The target is ferrous iron transport protein A from Rheinheimera.

Target sequence: MKTLWDMPRGQTAEIAAITQTLPQQIQQRLFEMGFEPGRALTCVQRGPFSGPVVVTVADCVYSLEQAIAREIHIRSS

Starting nanobody, numbered sequentially along its chain: QWQLVESGGGLVQAGGSLRLSCTASGFTGTPHTMGWYRQTAGNEREWVALINSGGRAAYADSVKGRFTISRDNAKNTVYLQMNSLKPEDTAVYYCTALFRIPGLHVDREYWGQGTPVTVSS

Computed backbone of the complex, before any changes:
């Protein structure tokens, strides 16, 4: 597993990094939402439309489109 | 402050029907997507049906032809008409509402507390 976009349902992973290809303001907003290196997250579902990935992080549930999810690198925990 | 209020669950015999509803209140704006997940004992939540604000619906294969989702955008309410119910439809049904986070390709997803549905054989 390399990015959040690649997570199978039911797995937990640790955030390794958010890539610098995203604008700085987007990176900061993701960080404030709980998407930071070292944070555990769990993929709870893949949505039907366009296939967004649904995760829990910092006690919140987010549905991320591919453009964001592929920029969040993860490692197995 | 925000609420997702589910209703319509209960006990029904196989072959019967139930209609679930869920109202989103205390949120700013209209949900991008609303819908239903369900969870049986000892299993992960599974997707059942989702509907976007334009009325486009999607269904899990296990419920196609038996369940119909609809929504009332003015009331921020989603409905699930469940017909031809089977014992395997027994689960806790969770309402979900997805709100677009401004400036991101991300939705914040909210879930209700769930309404139990039991289908007896």
């Amino acid at each position: 597993m390399k990015t959040l976009w690649d997570m199978p349902r039911g797995q937990t992973a640790e955030i390794a990094a958010i890539t610098q290809t995203l604008p700085q303001q987007i990176q900061q907003r993701l960080f404030e939402m709980g998407f930071e290196p070292g944070r555990a997250l769990t993929c709870v579902q893949r949505g039907p439309f366009s296939g967004p990935v649904v995760v829990t992080v910092a006690d919140c549930v987010y549905s991320l489109e591919q453009a964001i999810a592929r920029e969040i690198h993860i490692r197995s925990s | 402050q925000w609420q997702l209020v589910e209703s319509g669950g209960g006990l029904v015999q196989a072959g019967g029907s139930l209609r679930l509803s869920c109202t989103a209140s205390g949120f700013t704006g209209t949900p991008h997507t609303m819908g239903w997940y369900r969870q049986t004992a000892g299993n992960e939540r599974e997707w059942v049906a989702l509907i976007n604000s334009g009325g486009r619906a999607a269904y899990a294969d296990s419920v196609k032809g038996r369940f119909t989702i609809s929504r009332d955008n003015a009331k921020n309410t989603v409905y699930l008409q469940m017909n031809s119910l089977k014992p395997e439809d027994t689960a806790v049904y969770y309402c979900t509402a997805l709100f677009r986070i401004p400036g991101l390709h991300v939705d914040r997803e909210y879930w209700g507390q769930g309404t139990p549905v039991t289908v007896s054989s």

All structures and binding outcomes described here are predicted by computation rather than measured at the bench.

The first mutant puts arginine in place of Leu98 and valine in place of Glu109, both in the binder's CDR3 loop. Predicted affinity stays about level with the parent sequence, meaning the best design so far, which remains unchanged. Arg98 rests against target Ser63, which leucine only grazes. Val109 keeps the backbone hydrogen bond to target Val61 and extends its packing to Tyr62 and Ser63, but binder Trp111 loses contact with Val61, perhaps offsetting the gains.

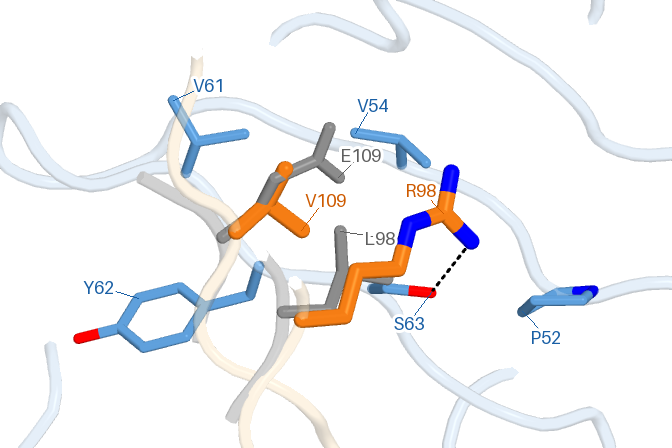
Valine in place of Glu109 and arginine in place of Leu98 near target Val61, Tyr62 and Ser63, with old side chains gray, new ones orange and target residues blue. Throughout, dashed lines are the polar contacts of just the one model drawn; the discussion ignores those that don't recur across predictions.

With alanine in place of Gly103 and aspartate in place of His105, the binder is predicted to underperform the parent sequence. Gly103 only brushes the target, whereas His105 hydrogen-bonds to target Glu65 through both backbone and side chain. The mutant has no reliable modelled position, so repulsion between aspartate and Glu65 is only an inference.

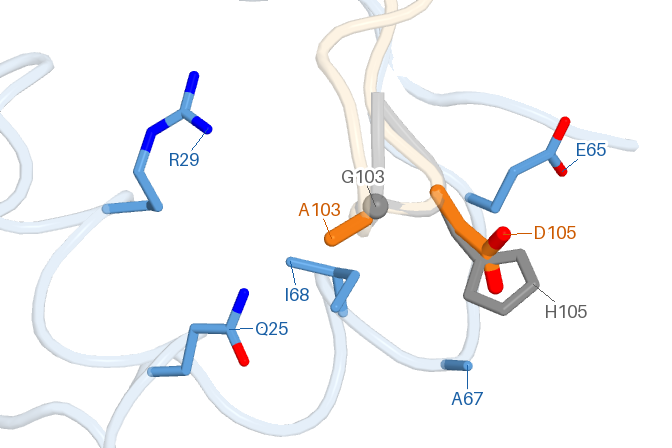
Aspartate in place of His105 and alanine in place of Gly103, with target Arg29 and Glu65.

Carrying tyrosine in place of both Arg100 and His105, threonine in place of Asp107 and arginine in place of Glu109, the modelled complex appears far less stable. In the parent sequence, Arg100 forms a salt bridge with target Glu65, while the other three pair their backbones with target Glu65, Ser63 and Val61. The mutant cannot be placed with confidence, and no single substitution can be blamed.

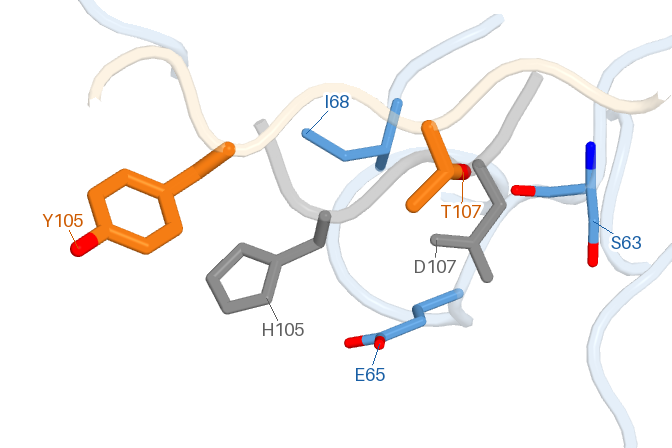
Tyrosine in place of His105 and threonine in place of Asp107, laid onto the parent's pose beside target Ser63 and Glu65.

Histidine in place of Arg100 and phenylalanine in place of Asp107 diminish predicted affinity. Histidine is shorter than arginine and mostly neutral, so it would struggle to keep the salt bridge to target Glu65. Phenylalanine brings a bulky ring next to the small, polar target Ser63. Either could matter, as the binding geometry is unresolved.

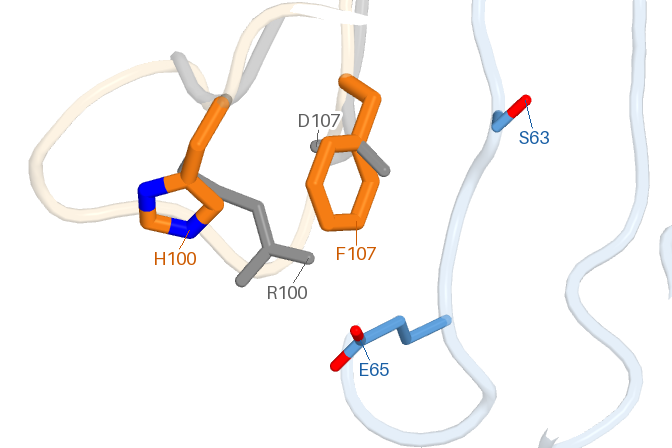
Phenylalanine in place of Asp107 and histidine in place of Arg100, near target Ser63 and Glu65.

Given methionine in place of Asp107 and valine in place of Arg108, the binder is expected to fall far short of the parent sequence. Arg108 lies against target Cys60 and Tyr62, a reminder that arginine offers a long packing surface as well as a charge. Valine may lack that reach, though there is no trustworthy model of the complex to check.

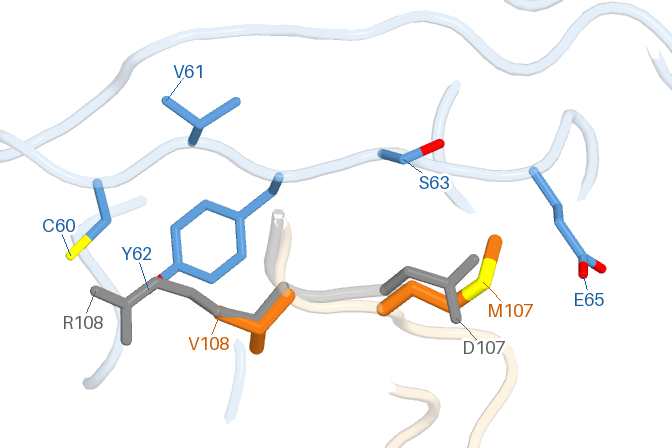
Methionine in place of Asp107 and valine in place of Arg108, overlaid on the parent's pose with target Cys60, Tyr62 and Ser63.

The next mutant has leucine in place of Arg56, tryptophan in place of Ile101, valine in place of Gly103 and tyrosine in place of Asp107. Its complex is computed to be much less stable. In the parent sequence, Arg56 touches target Phe49, and Ile101 fits against target Met33 and Tyr62. Enlarging three CDR3 residues at once could crowd the interface, but the mutant's placement is uncertain.

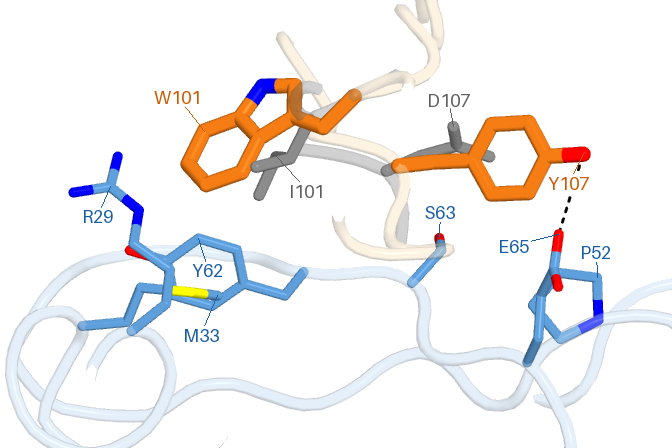
Tyrosine in place of Asp107 and tryptophan in place of Ile101, with target Met33, Tyr62 and Ser63.

With methionine in place of Arg56 and lysine in place of Arg100, predicted affinity drops. The arginines contact target Phe49 and Glu65, respectively, and no dependable arrangement emerges for their replacements. Lysine keeps the positive charge, so either arginine's particular shape matters at binder position 100, or the CDR2 substitution at 56 is costly, or both.

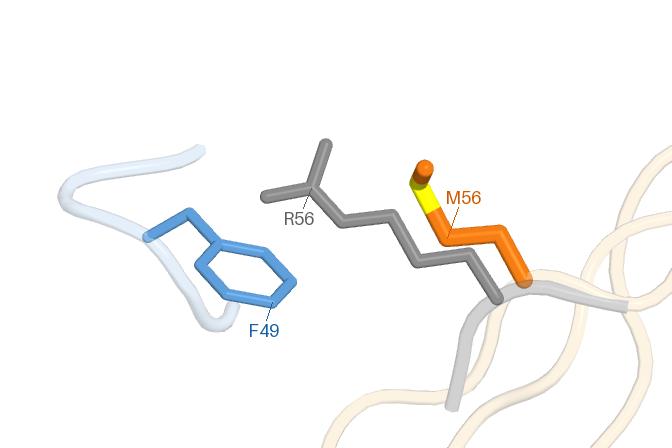
Methionine in place of Arg56, beside target Phe49.

Assessed with tryptophan in place of Leu104 and methionine in place of Arg108, the binder is predicted to do far worse than the parent sequence. Leu104 nestles against Ile26, Arg29 and Met33 on a helical part of the target. Tryptophan may be too large there, and methionine alters the side chain lying along target Cys60 and Tyr62. The modelled complex is too uncertain to separate these effects.

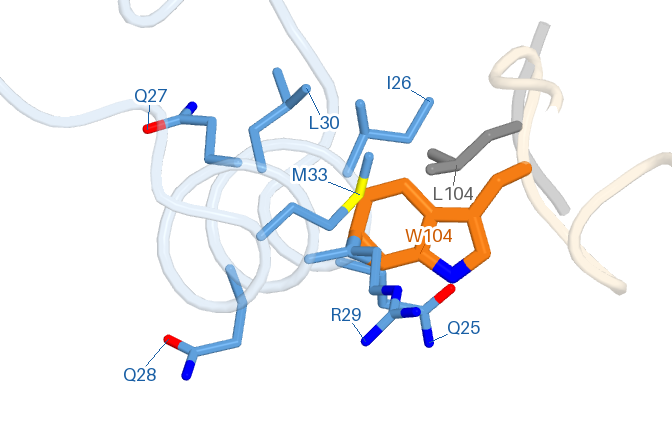
Tryptophan in place of Leu104, with target Ile26, Arg29, Leu30 and Met33.

Carrying glutamate in place of Leu98 and isoleucine in place of Glu109, the modelled complex appears more stable, and this mutant becomes the parent sequence. Ile109 preserves the backbone bond and packing with target Val61 and also reaches Val54, Tyr62 and Ser63. A hydrophobic side chain plausibly suits those valines better than a carboxylate does. Glu98 only skims Ser63, as leucine does, although its contribution is not isolated. In the binder's framework, Glu44 gains a backbone hydrogen bond to target Arg9, while Tyr37 loses contact with target Gln45.

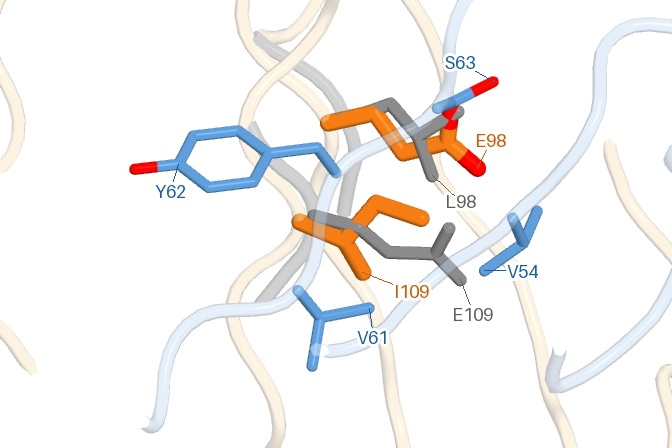
Isoleucine in place of Glu109 and glutamate in place of Leu98, with target Val54, Val61, Tyr62 and Ser63.

Lysine in place of Pro102 and phenylalanine in place of Ile109 leave predicted affinity about the same, so the parent sequence stands. Lys102 keeps the backbone hydrogen bond to target Arg29, and Phe109 still covers target Val54, Val61 and Tyr62, suggesting that this patch accepts more than one hydrophobic shape. Smaller changes run both ways: binder Glu98 gains a hydrogen bond to target Ser63, for example, while binder Trp111 leaves Val61.

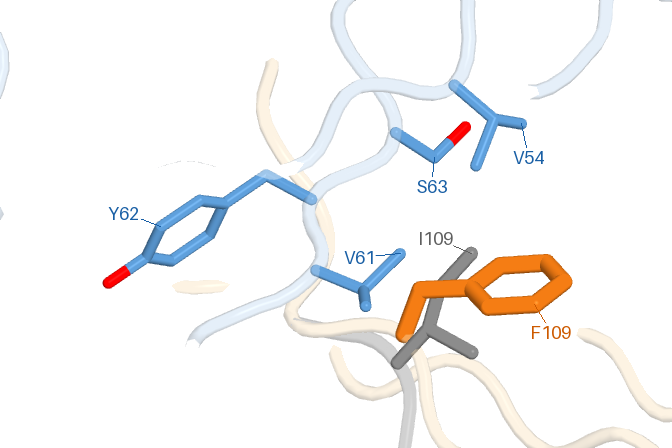
Phenylalanine in place of Ile109, near target Val54, Val61 and Tyr62.

With isoleucine in place of Thr33 and arginine in place of His105, the binder is predicted to outperform the parent sequence, and both substitutions are carried forward. Arg105 retains the backbone pairing with target Glu65, forms a salt bridge with it and also meets target Ala67. Complementary charge is the likely benefit, consistent with the earlier loss when aspartate sits here. Ile33, in CDR1, makes no steady contact in this model, but a contribution cannot be excluded.

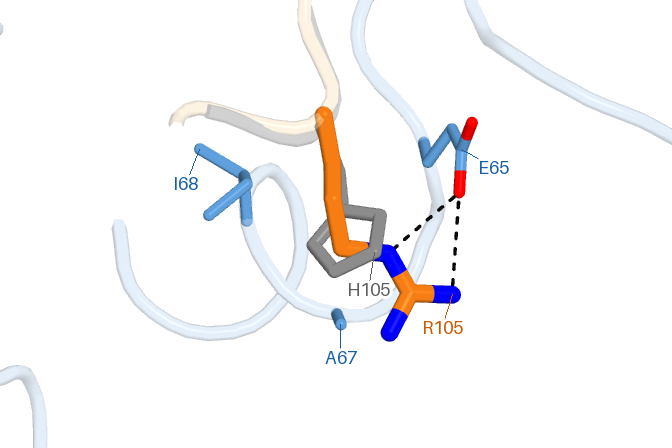
Arginine in place of His105, with target Glu65, Ala67 and Ile68.

Bearing aspartate in place of Ile101 and tyrosine in place of Ile109, the complex is predicted to be far less stable. No clear binding mode emerges. Aspartate would put a charge where isoleucine covers target Met33 and Tyr62, and burying an unpaired charge is expensive. Since phenylalanine seems tolerated at binder position 109, Asp101 is the stronger suspect, though tyrosine's hydroxyl could also interfere.

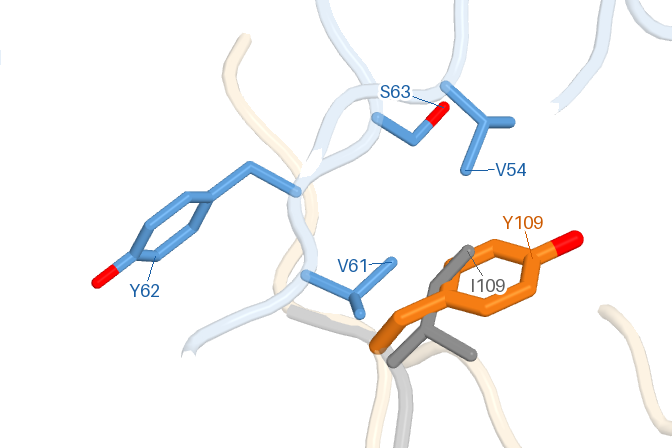
Tyrosine in place of Ile109, beside target Val54, Val61 and Ser63.

Asparagine in place of Glu98 and threonine in place of Asp107 sharply reduce predicted affinity. Thr107 keeps the backbone bond to target Ser63, and Asn98 gives up only a glancing contact. Elsewhere, however, binder Arg100 loses its salt bridge to target Glu65 and binder Ile109 no longer touches Ser63, although binder Ile33 gains contact with target Phe49. One or both acidic residues may help hold CDR3 in its binding shape.

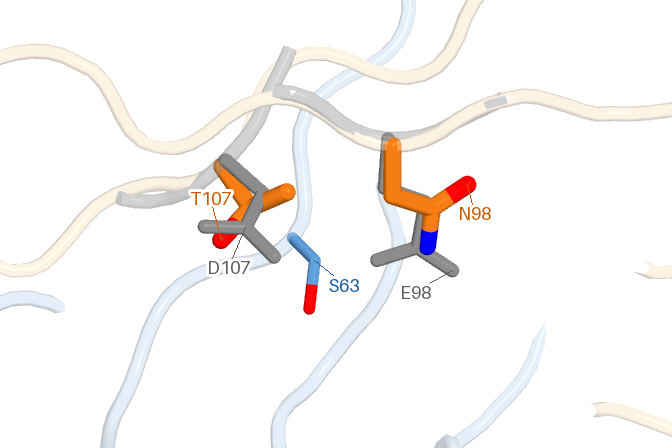
Threonine in place of Asp107 and asparagine in place of Glu98, with target Ser63.

Another mutant combines asparagine in place of Ser53, lysine in place of Arg56, proline in place of Ala57 and threonine in place of Val106. It is predicted to outperform the parent sequence and takes over that role. In CDR2, Lys56 and Pro57 just brush target Phe49, and Asn53 has no steady partner. Thr106 keeps valine's contact with target Tyr62 but gives up Leu64 and Ile68, while binder Arg105 now reaches Ile68. These contacts do not readily explain the gain.

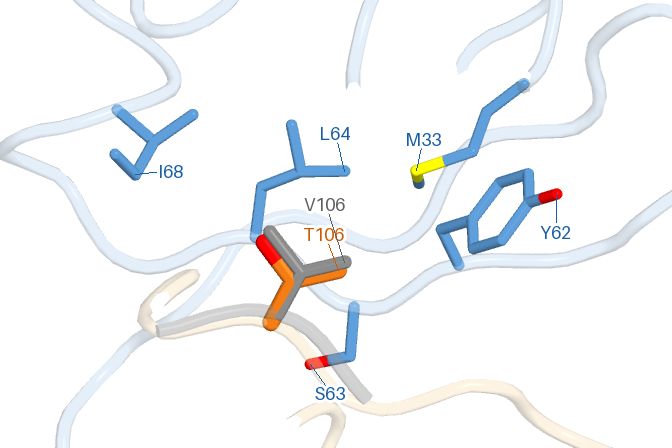
Threonine in place of Val106, near target Tyr62, Leu64 and Ile68.

Carrying arginine in place of Lys56, alanine in place of Pro57, histidine in place of Glu98 and isoleucine in place of Thr106, the modelled complex appears less stable. Ile106 spreads across target Met33, Tyr62, Leu64 and Ile68, yet binder Leu104 loses target Leu30 and binder Arg105 loses Ile68. Extra packing at one position may come at its neighbours' expense. The two CDR2 reversions, or the lost acid at binder position 98, could equally be responsible.

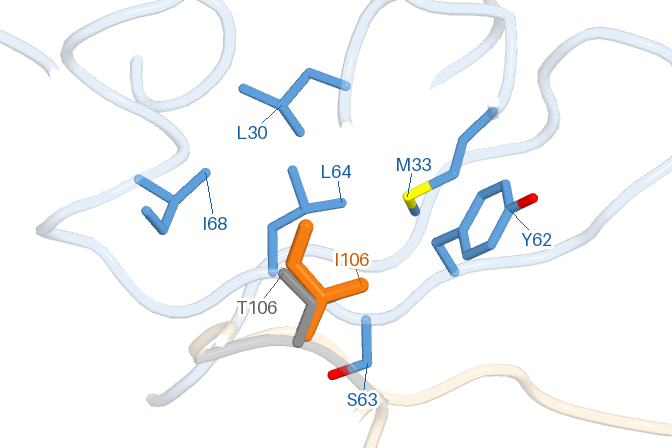
Isoleucine in place of Thr106, with target Met33, Tyr62, Leu64 and Ile68.

With tyrosine in place of Ile33, tryptophan in place of both Leu50 and Arg108, and serine in place of Glu98, predicted affinity falls steeply. In the current parent sequence, Ile33 and Leu50 sit against the target's loop residues Phe49 and Pro48, and Arg108 against target Cys60 and Tyr62. Large aromatic rings may overfill these sites, though the mutant yields no reliable structure of the complex.

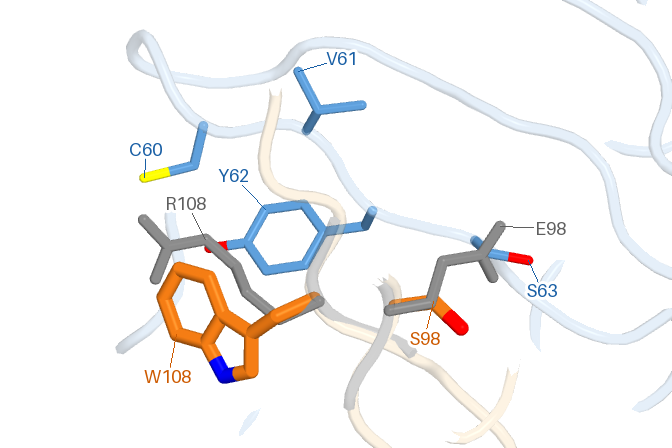
Tryptophan in place of Arg108 and serine in place of Glu98, with target Cys60, Tyr62 and Ser63.

Given threonine in place of Ile51 and glutamate in place of Asp107, the binder is expected to underperform the parent sequence. Glu107 keeps the backbone bond to target Ser63 and adds packing there, while Thr51 grazes target Phe49, but binder Arg105 slips off target Ile68. The longer acid may shift CDR3, or losing the hydrophobic Ile51 may unsettle CDR2.

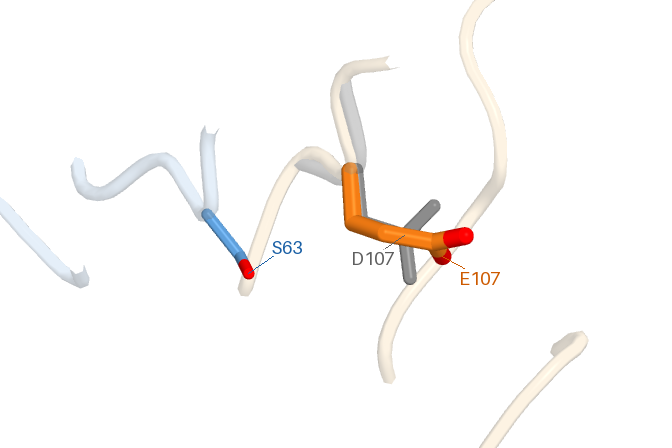
Glutamate in place of Asp107, beside target Ser63.

The best design overall carries Ile33, Asn53, Lys56, Pro57, Glu98, Arg105, Thr106 and Ile109. It is predicted to bind far better than the starting nanobody, and its interface is modelled with confidence.

Final sequence: QWQLVESGGGLVQAGGSLRLSCTASGFTGTPHIMGWYRQTAGNEREWVALINNGGKPAYADSVKGRFTISRDNAKNTVYLQMNSLKPEDTAVYYCTAEFRIPGLRTDRIYWGQGTPVTVSS

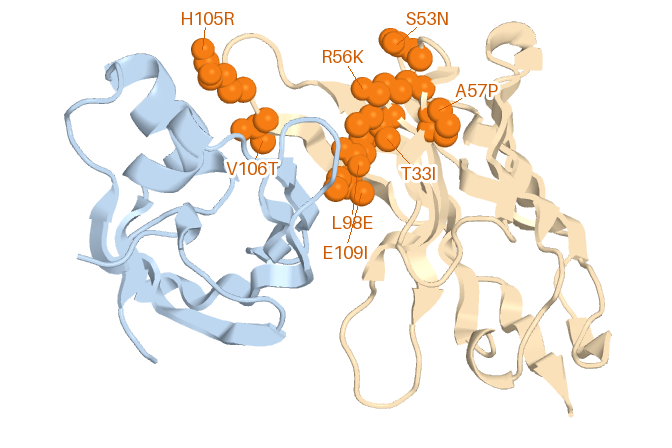
The final complex, with the target pale blue, the binder pale orange and side chains that differ from the start as orange spheres.

The predictions favor a CDR3 whose positions 105, 107 and 109 pair backbone to backbone with target Glu65, Ser63 and Val61. Around that pairing, they favor arginines at binder positions 100 and 105 facing Glu65, and a hydrophobic residue such as isoleucine at 109 over target Val54 and Val61. Binder Ile101 and Leu104 supply medium-sized hydrophobic side chains near target Met33, while binder Thr106 and Arg108 lie against target Tyr62. Outside CDR3, binder Ile33, Trp47, Leu50 and Ala58 offer a nonpolar surface to target Pro48 and Phe49.

The predictions also favor keeping binder Asp107 and Glu98, since every mutant that replaces either fares worse. They argue against negative charge at binder positions 101 and 105, against replacing Arg100, and against tryptophan at 50, 101, 104 or 108. Because every mutant combines substitutions, each of these preferences remains an inference.